Interviewer: The target is a bacterial DUF3037 domain-containing protein. What is its site like?

Designer: It spans helices and neighboring loops, with an acidic edge beside a hydrophobic surface. All the structures and outcomes we discuss are computed predictions, not measurements.

Interviewer: The target sequence is: MPAPSSYDYAVIRLVPSVERGECINVGVILYCRTRRFLGVLTQLDSQRVLTLAPDIDLDAIREHLDTLMLISSGDPAVGSLSQLSQPERFHWLVSPRSTIIQISPVHSGLCTDPEAALQHLLKTMVPVTSAQAISSRSEYR

The starting design, a 64-residue minibinder, is: NIYKELFDDLVELAAKSKRVEAIELAREFVKNMAEIAGSEEAFEAFAEADKKFEKLIEEVRARQ

A model of the two together, with the target as the first chain:
């Protein structure tokens, strides 16, 4: 059996009113150095978000979350940032922020498959109104 | 200046957006990168990028 690898992760949070501090988890960032894995998955449940913040621009939030995903994968669309190493890109992704998109403290865990760990964390940390919304991503290839 | 290249590329990505709030989120992300880097070069690069973000925001607002 392969030995487990340590990973670091953080939760991406939507904080529509910074002064009130109410938040919804909307994604997970995971870095596993020994398996050379850096990934971001997001789930933006419009029903939950609009209940908390009826006037929020959901499409703008989605565009920003998509940029975080591009940074994690090193996509050429983010230009020179794609040329940085995974730990450097993780450093930028998990940097503390004071905007309506915030990042939790970094936590650690153990895994044998970091992609599966990321998917599991998304499911457990980021609730959705309907479980069927998660399964539709598997057809996108 | 490496920060100038990084920040200009993120400005160019933001330029594709039709949404002021998305451009503002990108602007705040770049500002945070400069603050974490903490160097004079990073702050100078951010000052230049910040002007470009402001111009993009005004252009998008004018279309709305």
């Amino acid at each position: 059996m392969p030995a487990p690898s340590s990973y670091d992760y953080a939760v991406i949070r939507l904080v529509p009113s910074v002064e009130r501090g109410e938040c919804i988890n909307v994604g997970v960032i995971l870095y596993c150095r020994t398996r050379r894995f850096l990934g971001v998955l997001t789930q933006l449940d419009s029903q939950r978000v609009l209940t908390l913040a009826p006037d929020i621009d959901l499409d703008a939030i989605r565009e920003h979350l998509d940029t975080l995903m591009l940074i994690s994968s090193g996509d050429p669309a983010v230009g020179s940032l794609s040329q940085l190493s995974q730990p450097e890109r993780f450093h930028w992704l998990v940097s503390p922020r004071s905007t309506i998109i915030q990042i939790s403290p970094v936590h650690s865990g153990l895994c044998t498959d970091p992609e599966a760990a990321l998917q599991h964390l998304l499911k457990t940390m980021v609730p959705v109104t309907s479980a069927q919304a998660i399964s539709s991503r598997s057809e996108y290839r | 200046n490496i920060y100038k290249e990084l920040f200009d590329d993120l400005v160019e990505l933001a330029a594709k957006s039709k949404r002021v709030e998305a451009i503002e989120l990108a602007r705040e992300f770049v500002k945070n990168m400069a603050e974490i880097a903490g160097s004079e070069e990073a702050f100078e690069a951010f000052a230049e990028a910040d002007k470009k973000f402001e111009k993009l925001i005004e252009e998008v607002r004018a279309r709305q």

What does the binder mutation L13W do?

Designer: L13, in helix 1, only grazes target T67, A77 and V78. The variant is far inferior by the score to the starting design, our baseline. It has no reliable placement on the target, perhaps because tryptophan is too bulky here.

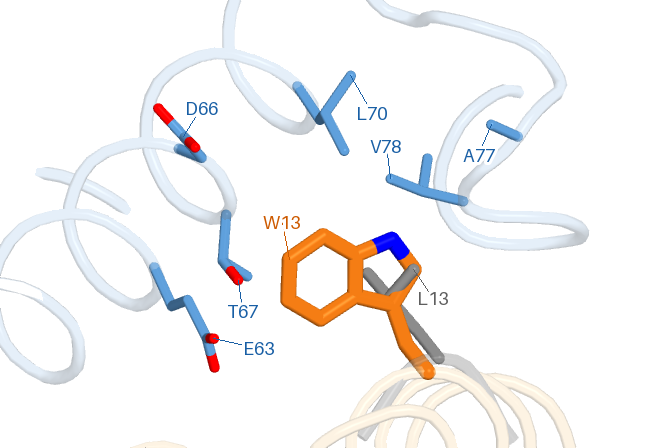
L13W near target E63, D66, T67, L70, A77 and V78, with the old side chain gray, the new one orange and target residues blue. Dashes in these pictures mark polar contacts in a single prediction; the description keeps to bonds found in a majority of the models.

Interviewer: And A22I, in helix 2?

Designer: A22 rests against target A60 and E63. Isoleucine is computed to be strongly unfavorable, leaving the binding arrangement uncertain. Its branch next to the backbone may fit poorly between the helices.

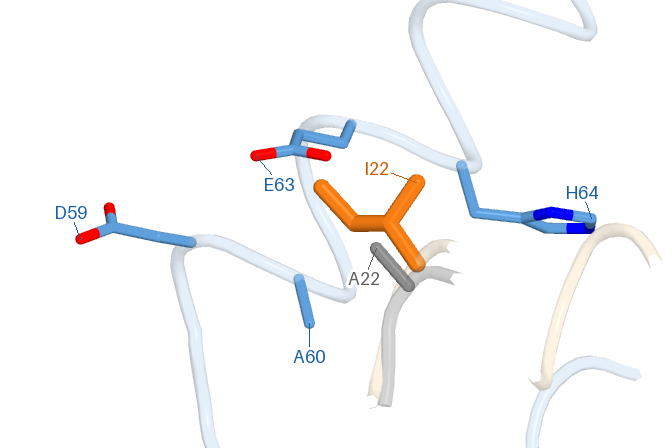
A22I, overlaid on the earlier design's pose, near target D59, A60, E63 and H64.

Interviewer: What about L6M?

Designer: L6, in helix 1, lies against target S80 and L81. This variant is far superior by the score and becomes the baseline. M6 makes a backbone hydrogen bond to S80, while binder I36 loses target H91. The flexible side chain may let the helix settle, though these contacts hardly explain so large a gain.

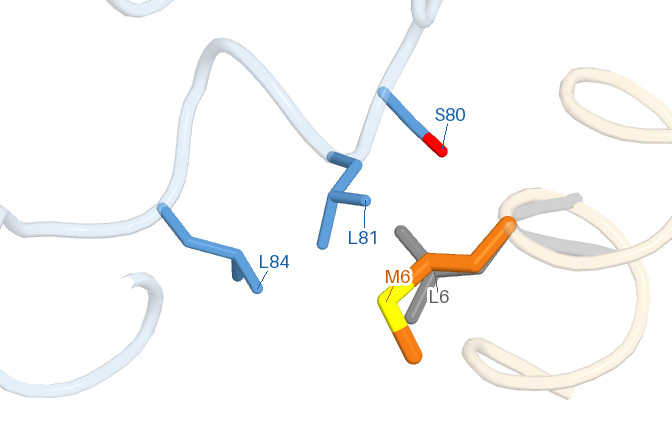
L6M beside target S80, L81 and L84.

Interviewer: How does I36L fare?

Designer: I36, in helix 2, touches target W92, S95 and P96. The mutation is computed to be unfavorable. Leucine trades P96 for H91, while binder Y3 gains target W92 and binder R19 forms a salt bridge with target D59. Added contacts evidently guarantee nothing.

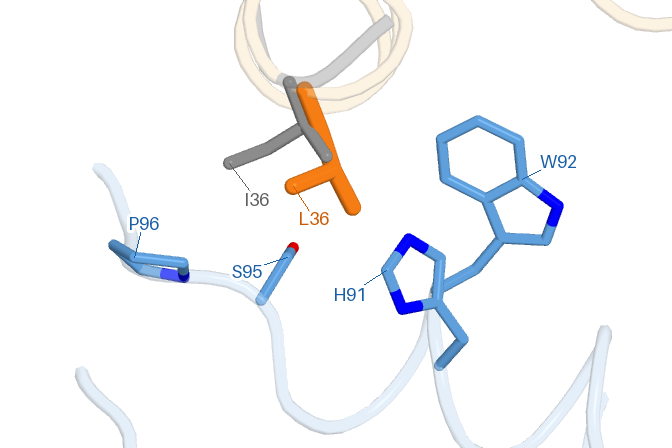
I36L beside target H91, W92, S95 and P96.

Interviewer: What happens with R19V?

Designer: R19, in the binder's loop, forms a salt bridge with target D57 and leans on D59 and E63. By the score, valine is far inferior, and no dependable complex emerges. A short hydrophobic side chain probably suits this acidic edge poorly.

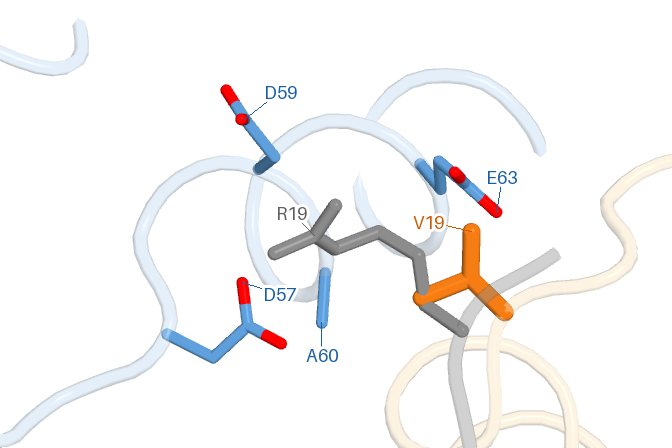
R19V, overlaid on the earlier design's pose, near target D57, D59, A60 and E63.

Interviewer: And N32G?

Designer: N32, in helix 2, hydrogen-bonds to the backbone of target P96. Glycine is computed to be favorable and joins the baseline. It has no stable contact itself, but binder Y3 now meets target W92. Removing the side chain may ease the fit against the target's loop.

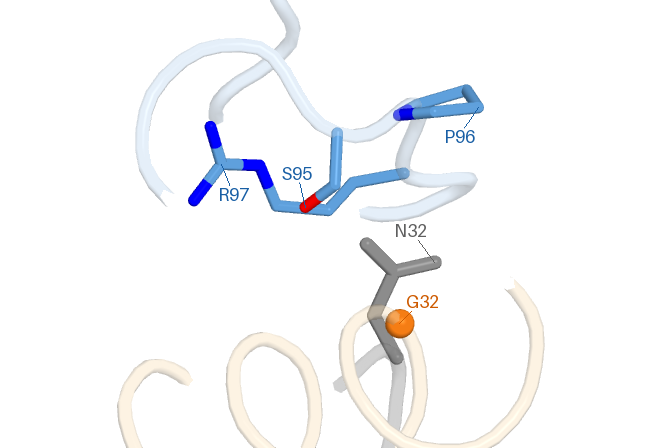
N32G beside target S95, P96 and R97.

Interviewer: What about E5K, E21S and I36A together?

Designer: E5 brushes target S80. E21 hydrogen-bonds to the backbone of target D57, but sits near its like charge. I36 touches target W92, S95 and P96. The combination is superior by the score, and all three carry forward. K5 still brushes S80, S21 rests on D57, and A36 keeps only S95. Binder L25 gains target A60, and binder F29 and M33 gain P96, although M6 loses its hydrogen bond and F29 leaves target R97. Reduced repulsion and crowding are plausible reasons, but no mutation can be credited alone.

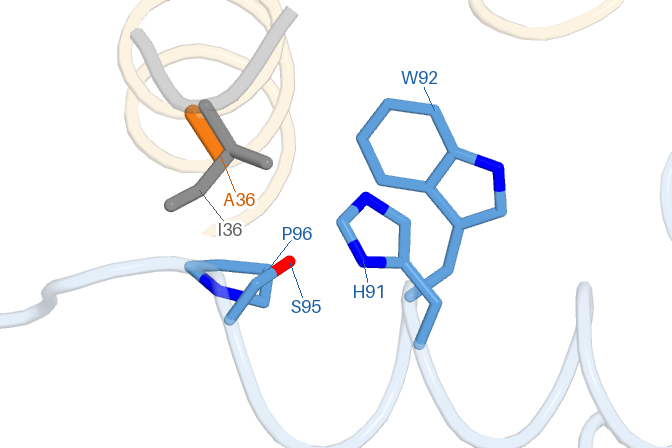
I36A beside target H91, W92, S95 and P96.

Interviewer: How does L13Q compare?

Designer: L13 lightly touches target T67, L70, A77 and V78. Glutamine is inferior by the score. It slips from V78, and binder helix 2 loses its contacts with target S95 and P96. Even loose hydrophobic coverage may help position the binder.

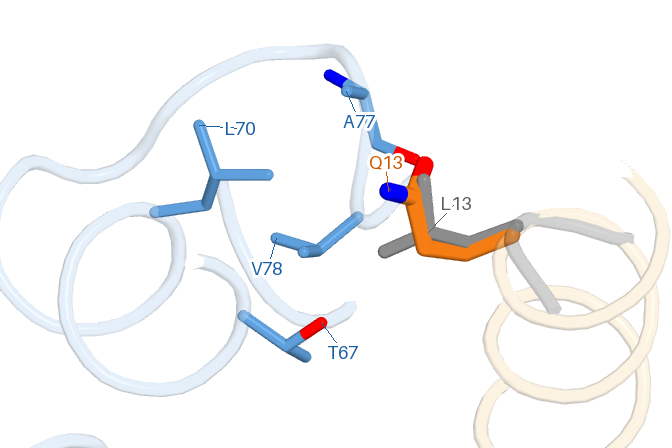
L13Q near target T67, L70, A77 and V78.

Interviewer: And S21V with F29L and G32E?

Designer: S21 touches target D57, F29 nestles against target H64, L68, I71 and P96, and G32 skims P96 and R97. The set is computed to be unfavorable. V21 adds target A60, and E32 presses on the loop and hydrogen-bonds to target S98. However, L29 keeps only H64 and L68, and binder L25 and M33 also lose contacts. Poorer central packing may outweigh the gains, though the effects cannot be separated.

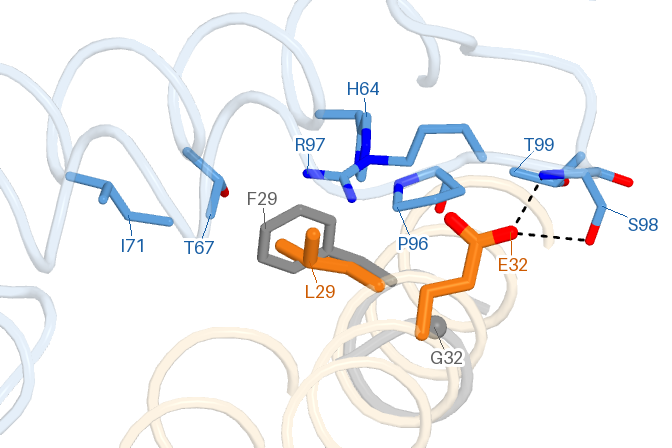
F29L and G32E near target H64, T67, I71, P96, R97, S98 and T99.

Interviewer: What do Y3Q, G32L and E35L do together?

Designer: Y3 sits on target W92, G32 skims target P96 and R97, and E35 just reaches R97. This variant is inferior by the score. Q3 and L35 have no lasting contacts, while L32 meets target P96, S98 and T99. Binder M6 regains its hydrogen bond, but M33 and A36 lose target P96 and S95, respectively. Losing the tyrosine or crowding the loop could be responsible.

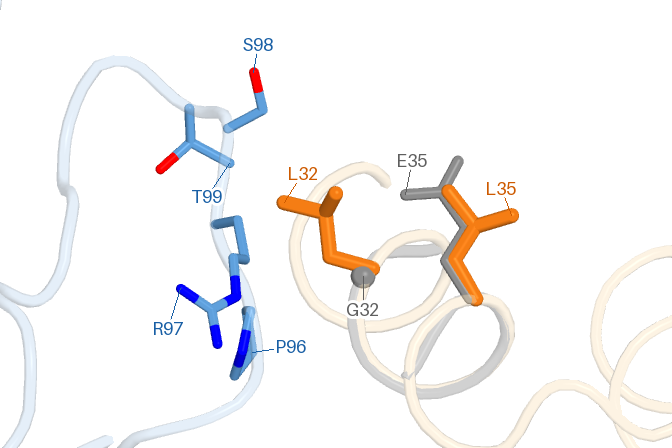
G32L and E35L beside target P96, R97, S98 and T99.

Interviewer: What about A37M?

Designer: A37, in helix 2, scarcely reaches target W92. Methionine is computed to be unfavorable. It does pack against W92, so the contacts leave this result unexplained.

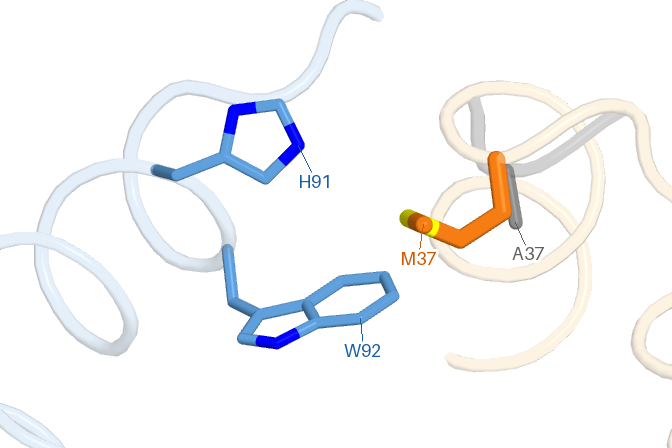
A37M beside target H91 and W92.

Interviewer: And F29Q?

Designer: The F29 ring spans target H64, L68, I71 and P96. Glutamine is far inferior by the score. It keeps only H64, and binder L25, M33 and A36 lose contacts too. A polar amide probably cannot replace a broad hydrophobic ring on this patch.

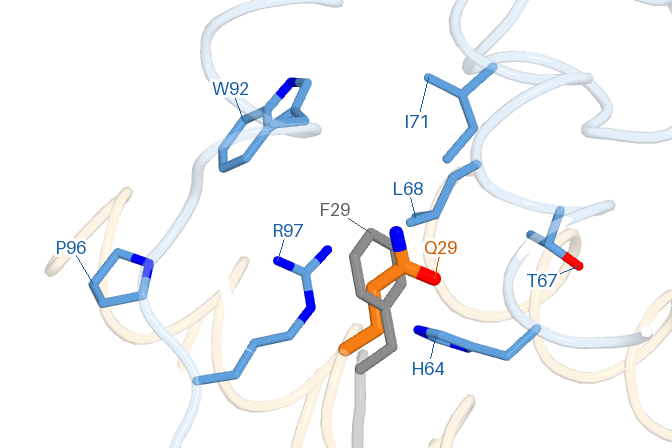
F29Q near target H64, T67, L68, I71, W92, P96 and R97.

Interviewer: How does R19N fare?

Designer: R19 forms salt bridges with target D57 and D59. The score is essentially unchanged, so arginine stays. Asparagine hydrogen-bonds to D57 and touches target A60. Alongside the valine result, this suggests that the acidic edge needs a polar partner, though not necessarily a charged one.

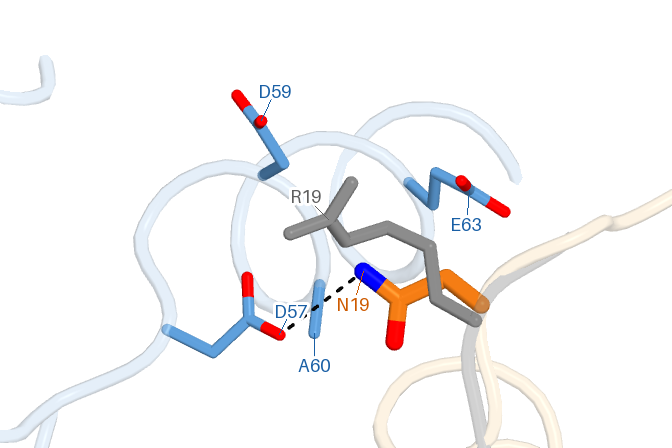
R19N beside target D57, D59, A60 and E63.

Interviewer: What does M6I do?

Designer: M6 now lies against target L81 and W92. Isoleucine is computed to be about neutral and is not adopted. It keeps only L81, suggesting that reaching W92 from here is dispensable.

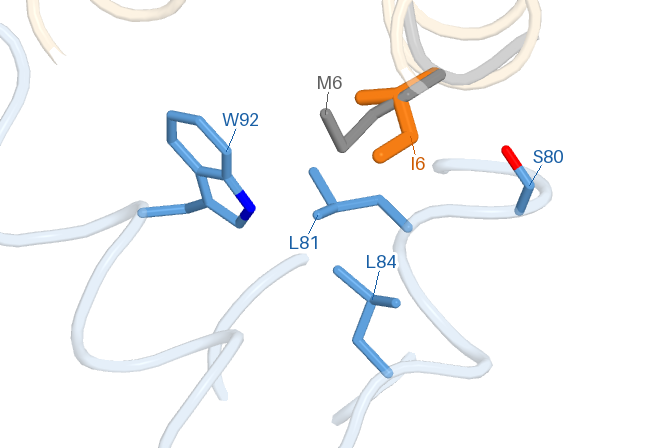
M6I beside target S80, L81, L84 and W92.

Interviewer: And M6L combined with L13W and S17R?

Designer: M6 touches target L81 and W92, L13 grazes the patch around target L70, and loop residue S17 hydrogen-bonds to target E63. The combination is computed to be strongly unfavorable, with no trustworthy placement. Tryptophan is the likely culprit, given its effect alone, but S17R may contribute.

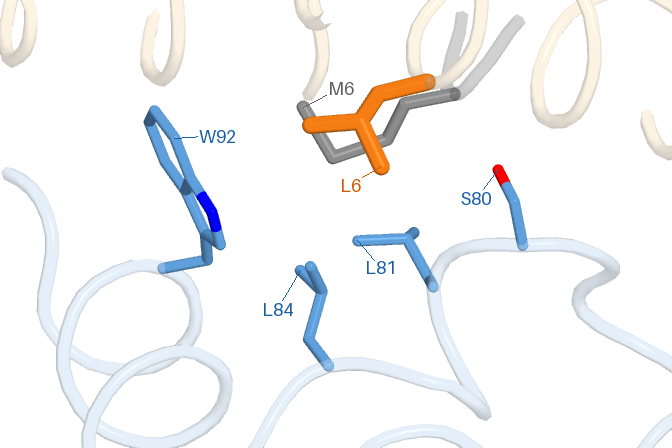
M6L, from the combined variant, near target S80, L81, L84 and W92.

Interviewer: What about A22M?

Designer: A22 contacts target A60 and E63. The variant scores about level with the baseline, which stands. Methionine keeps both and adds target H64, while binder R19 gains A60. There seems to be room for a longer, unbranched side chain.

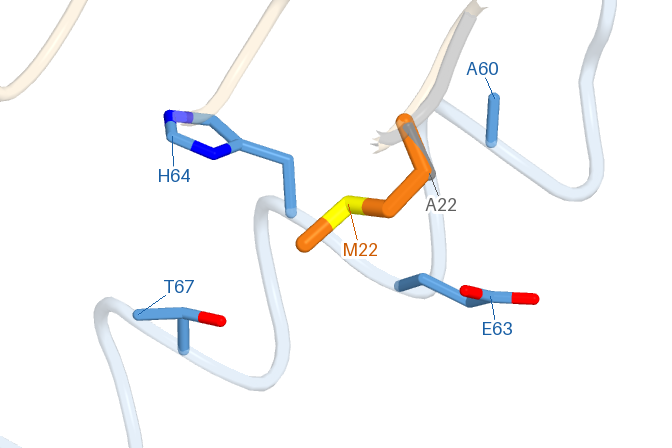
A22M beside target A60, E63, H64 and T67.

Interviewer: And L10P?

Designer: L10, in helix 1, rests on target L81. By the score, proline is far inferior. It hardly reaches L81, and helix 2 loses target S95 and P96, despite new contacts for binder L13, S21 and F29. Proline lacks the backbone hydrogen a helix relies on, so it probably distorts the helix as well as removing packing.

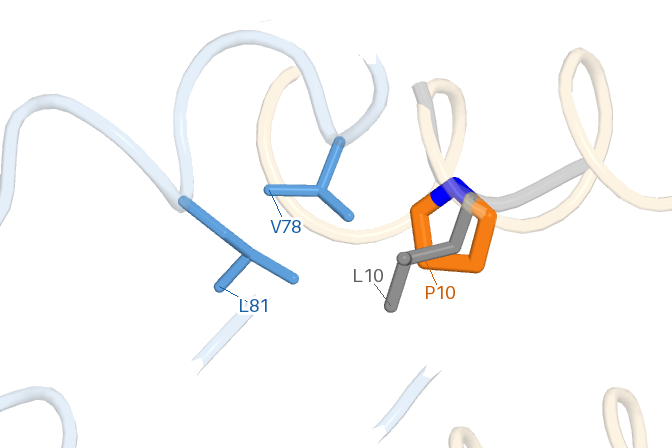
L10P beside target V78 and L81.

Interviewer: What does M6L do alone?

Designer: M6 packs against target L81 and W92. Restoring leucine is computed to make little difference, and methionine stays. L6 touches target S80 and L81, as it did originally. Methionine's large early advantage thus seems to depend on the surrounding sequence.

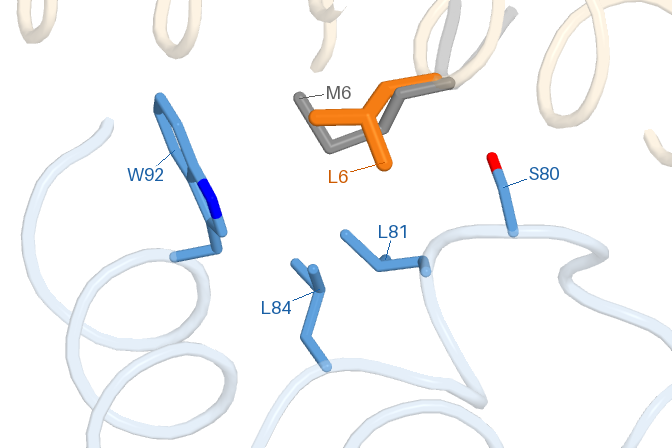
M6L beside target S80, L81, L84 and W92.

Interviewer: How does A22R compare?

Designer: A22 sits against target A60 and E63. Arginine roughly ties by the score and is not carried forward. It keeps both contacts, adding a salt bridge with E63 and a hydrogen bond to target T67. The cost of ordering and desolvating arginine may offset those gains.

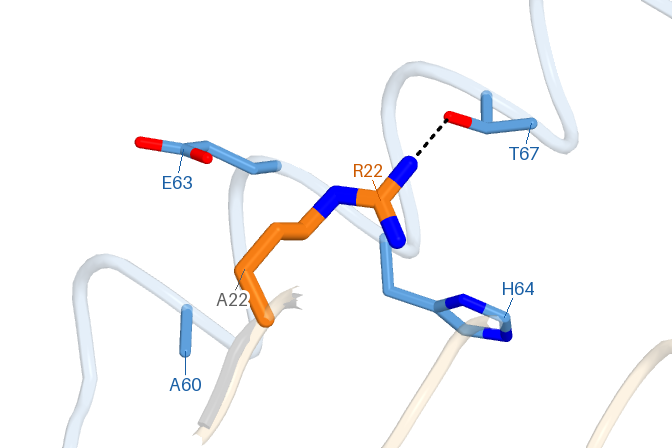
A22R beside target A60, E63, H64 and T67.

Interviewer: Which design is best overall?

Designer: The one carrying E5K, L6M, E21S, N32G and I36A. It is far superior to the start by the score, with a confidently predicted interface. Its sequence is: NIYKKMFDDLVELAAKSKRVSAIELAREFVKGMAEAAGSEEAFEAFAEADKKFEKLIEEVRARQ

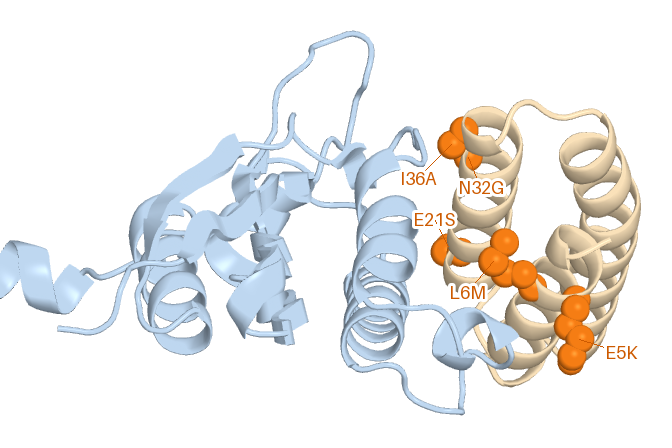
The final complex, with the target pale blue, the binder pale orange and side chains that differ from the start as orange spheres.

Interviewer: So what does this target want from a binder?

Designer: The predictions favor a hydrophobic center, with the binder's aromatic F29 on target H64, L68, I71 and P96, flanked by binder L25 and M33. In helix 1, they favor leucine at 10 and 13, while position 6 accepts methionine, leucine or isoleucine in the final setting. Binder Y3 covers target W92, and binder D9 and S17 hydrogen-bond to target S80 and E63, respectively.

At the acidic edge, they favor a hydrogen-bond donor at binder position 19 and possibly an uncharged residue at 21. Near target S95 and P96, they favor staying small: glycine at binder 32, alanine at 37 and, less certainly, alanine at 36. They argue against proline at 10, tryptophan or glutamine at 13, valine at 19, isoleucine at 22 and glutamine at 29.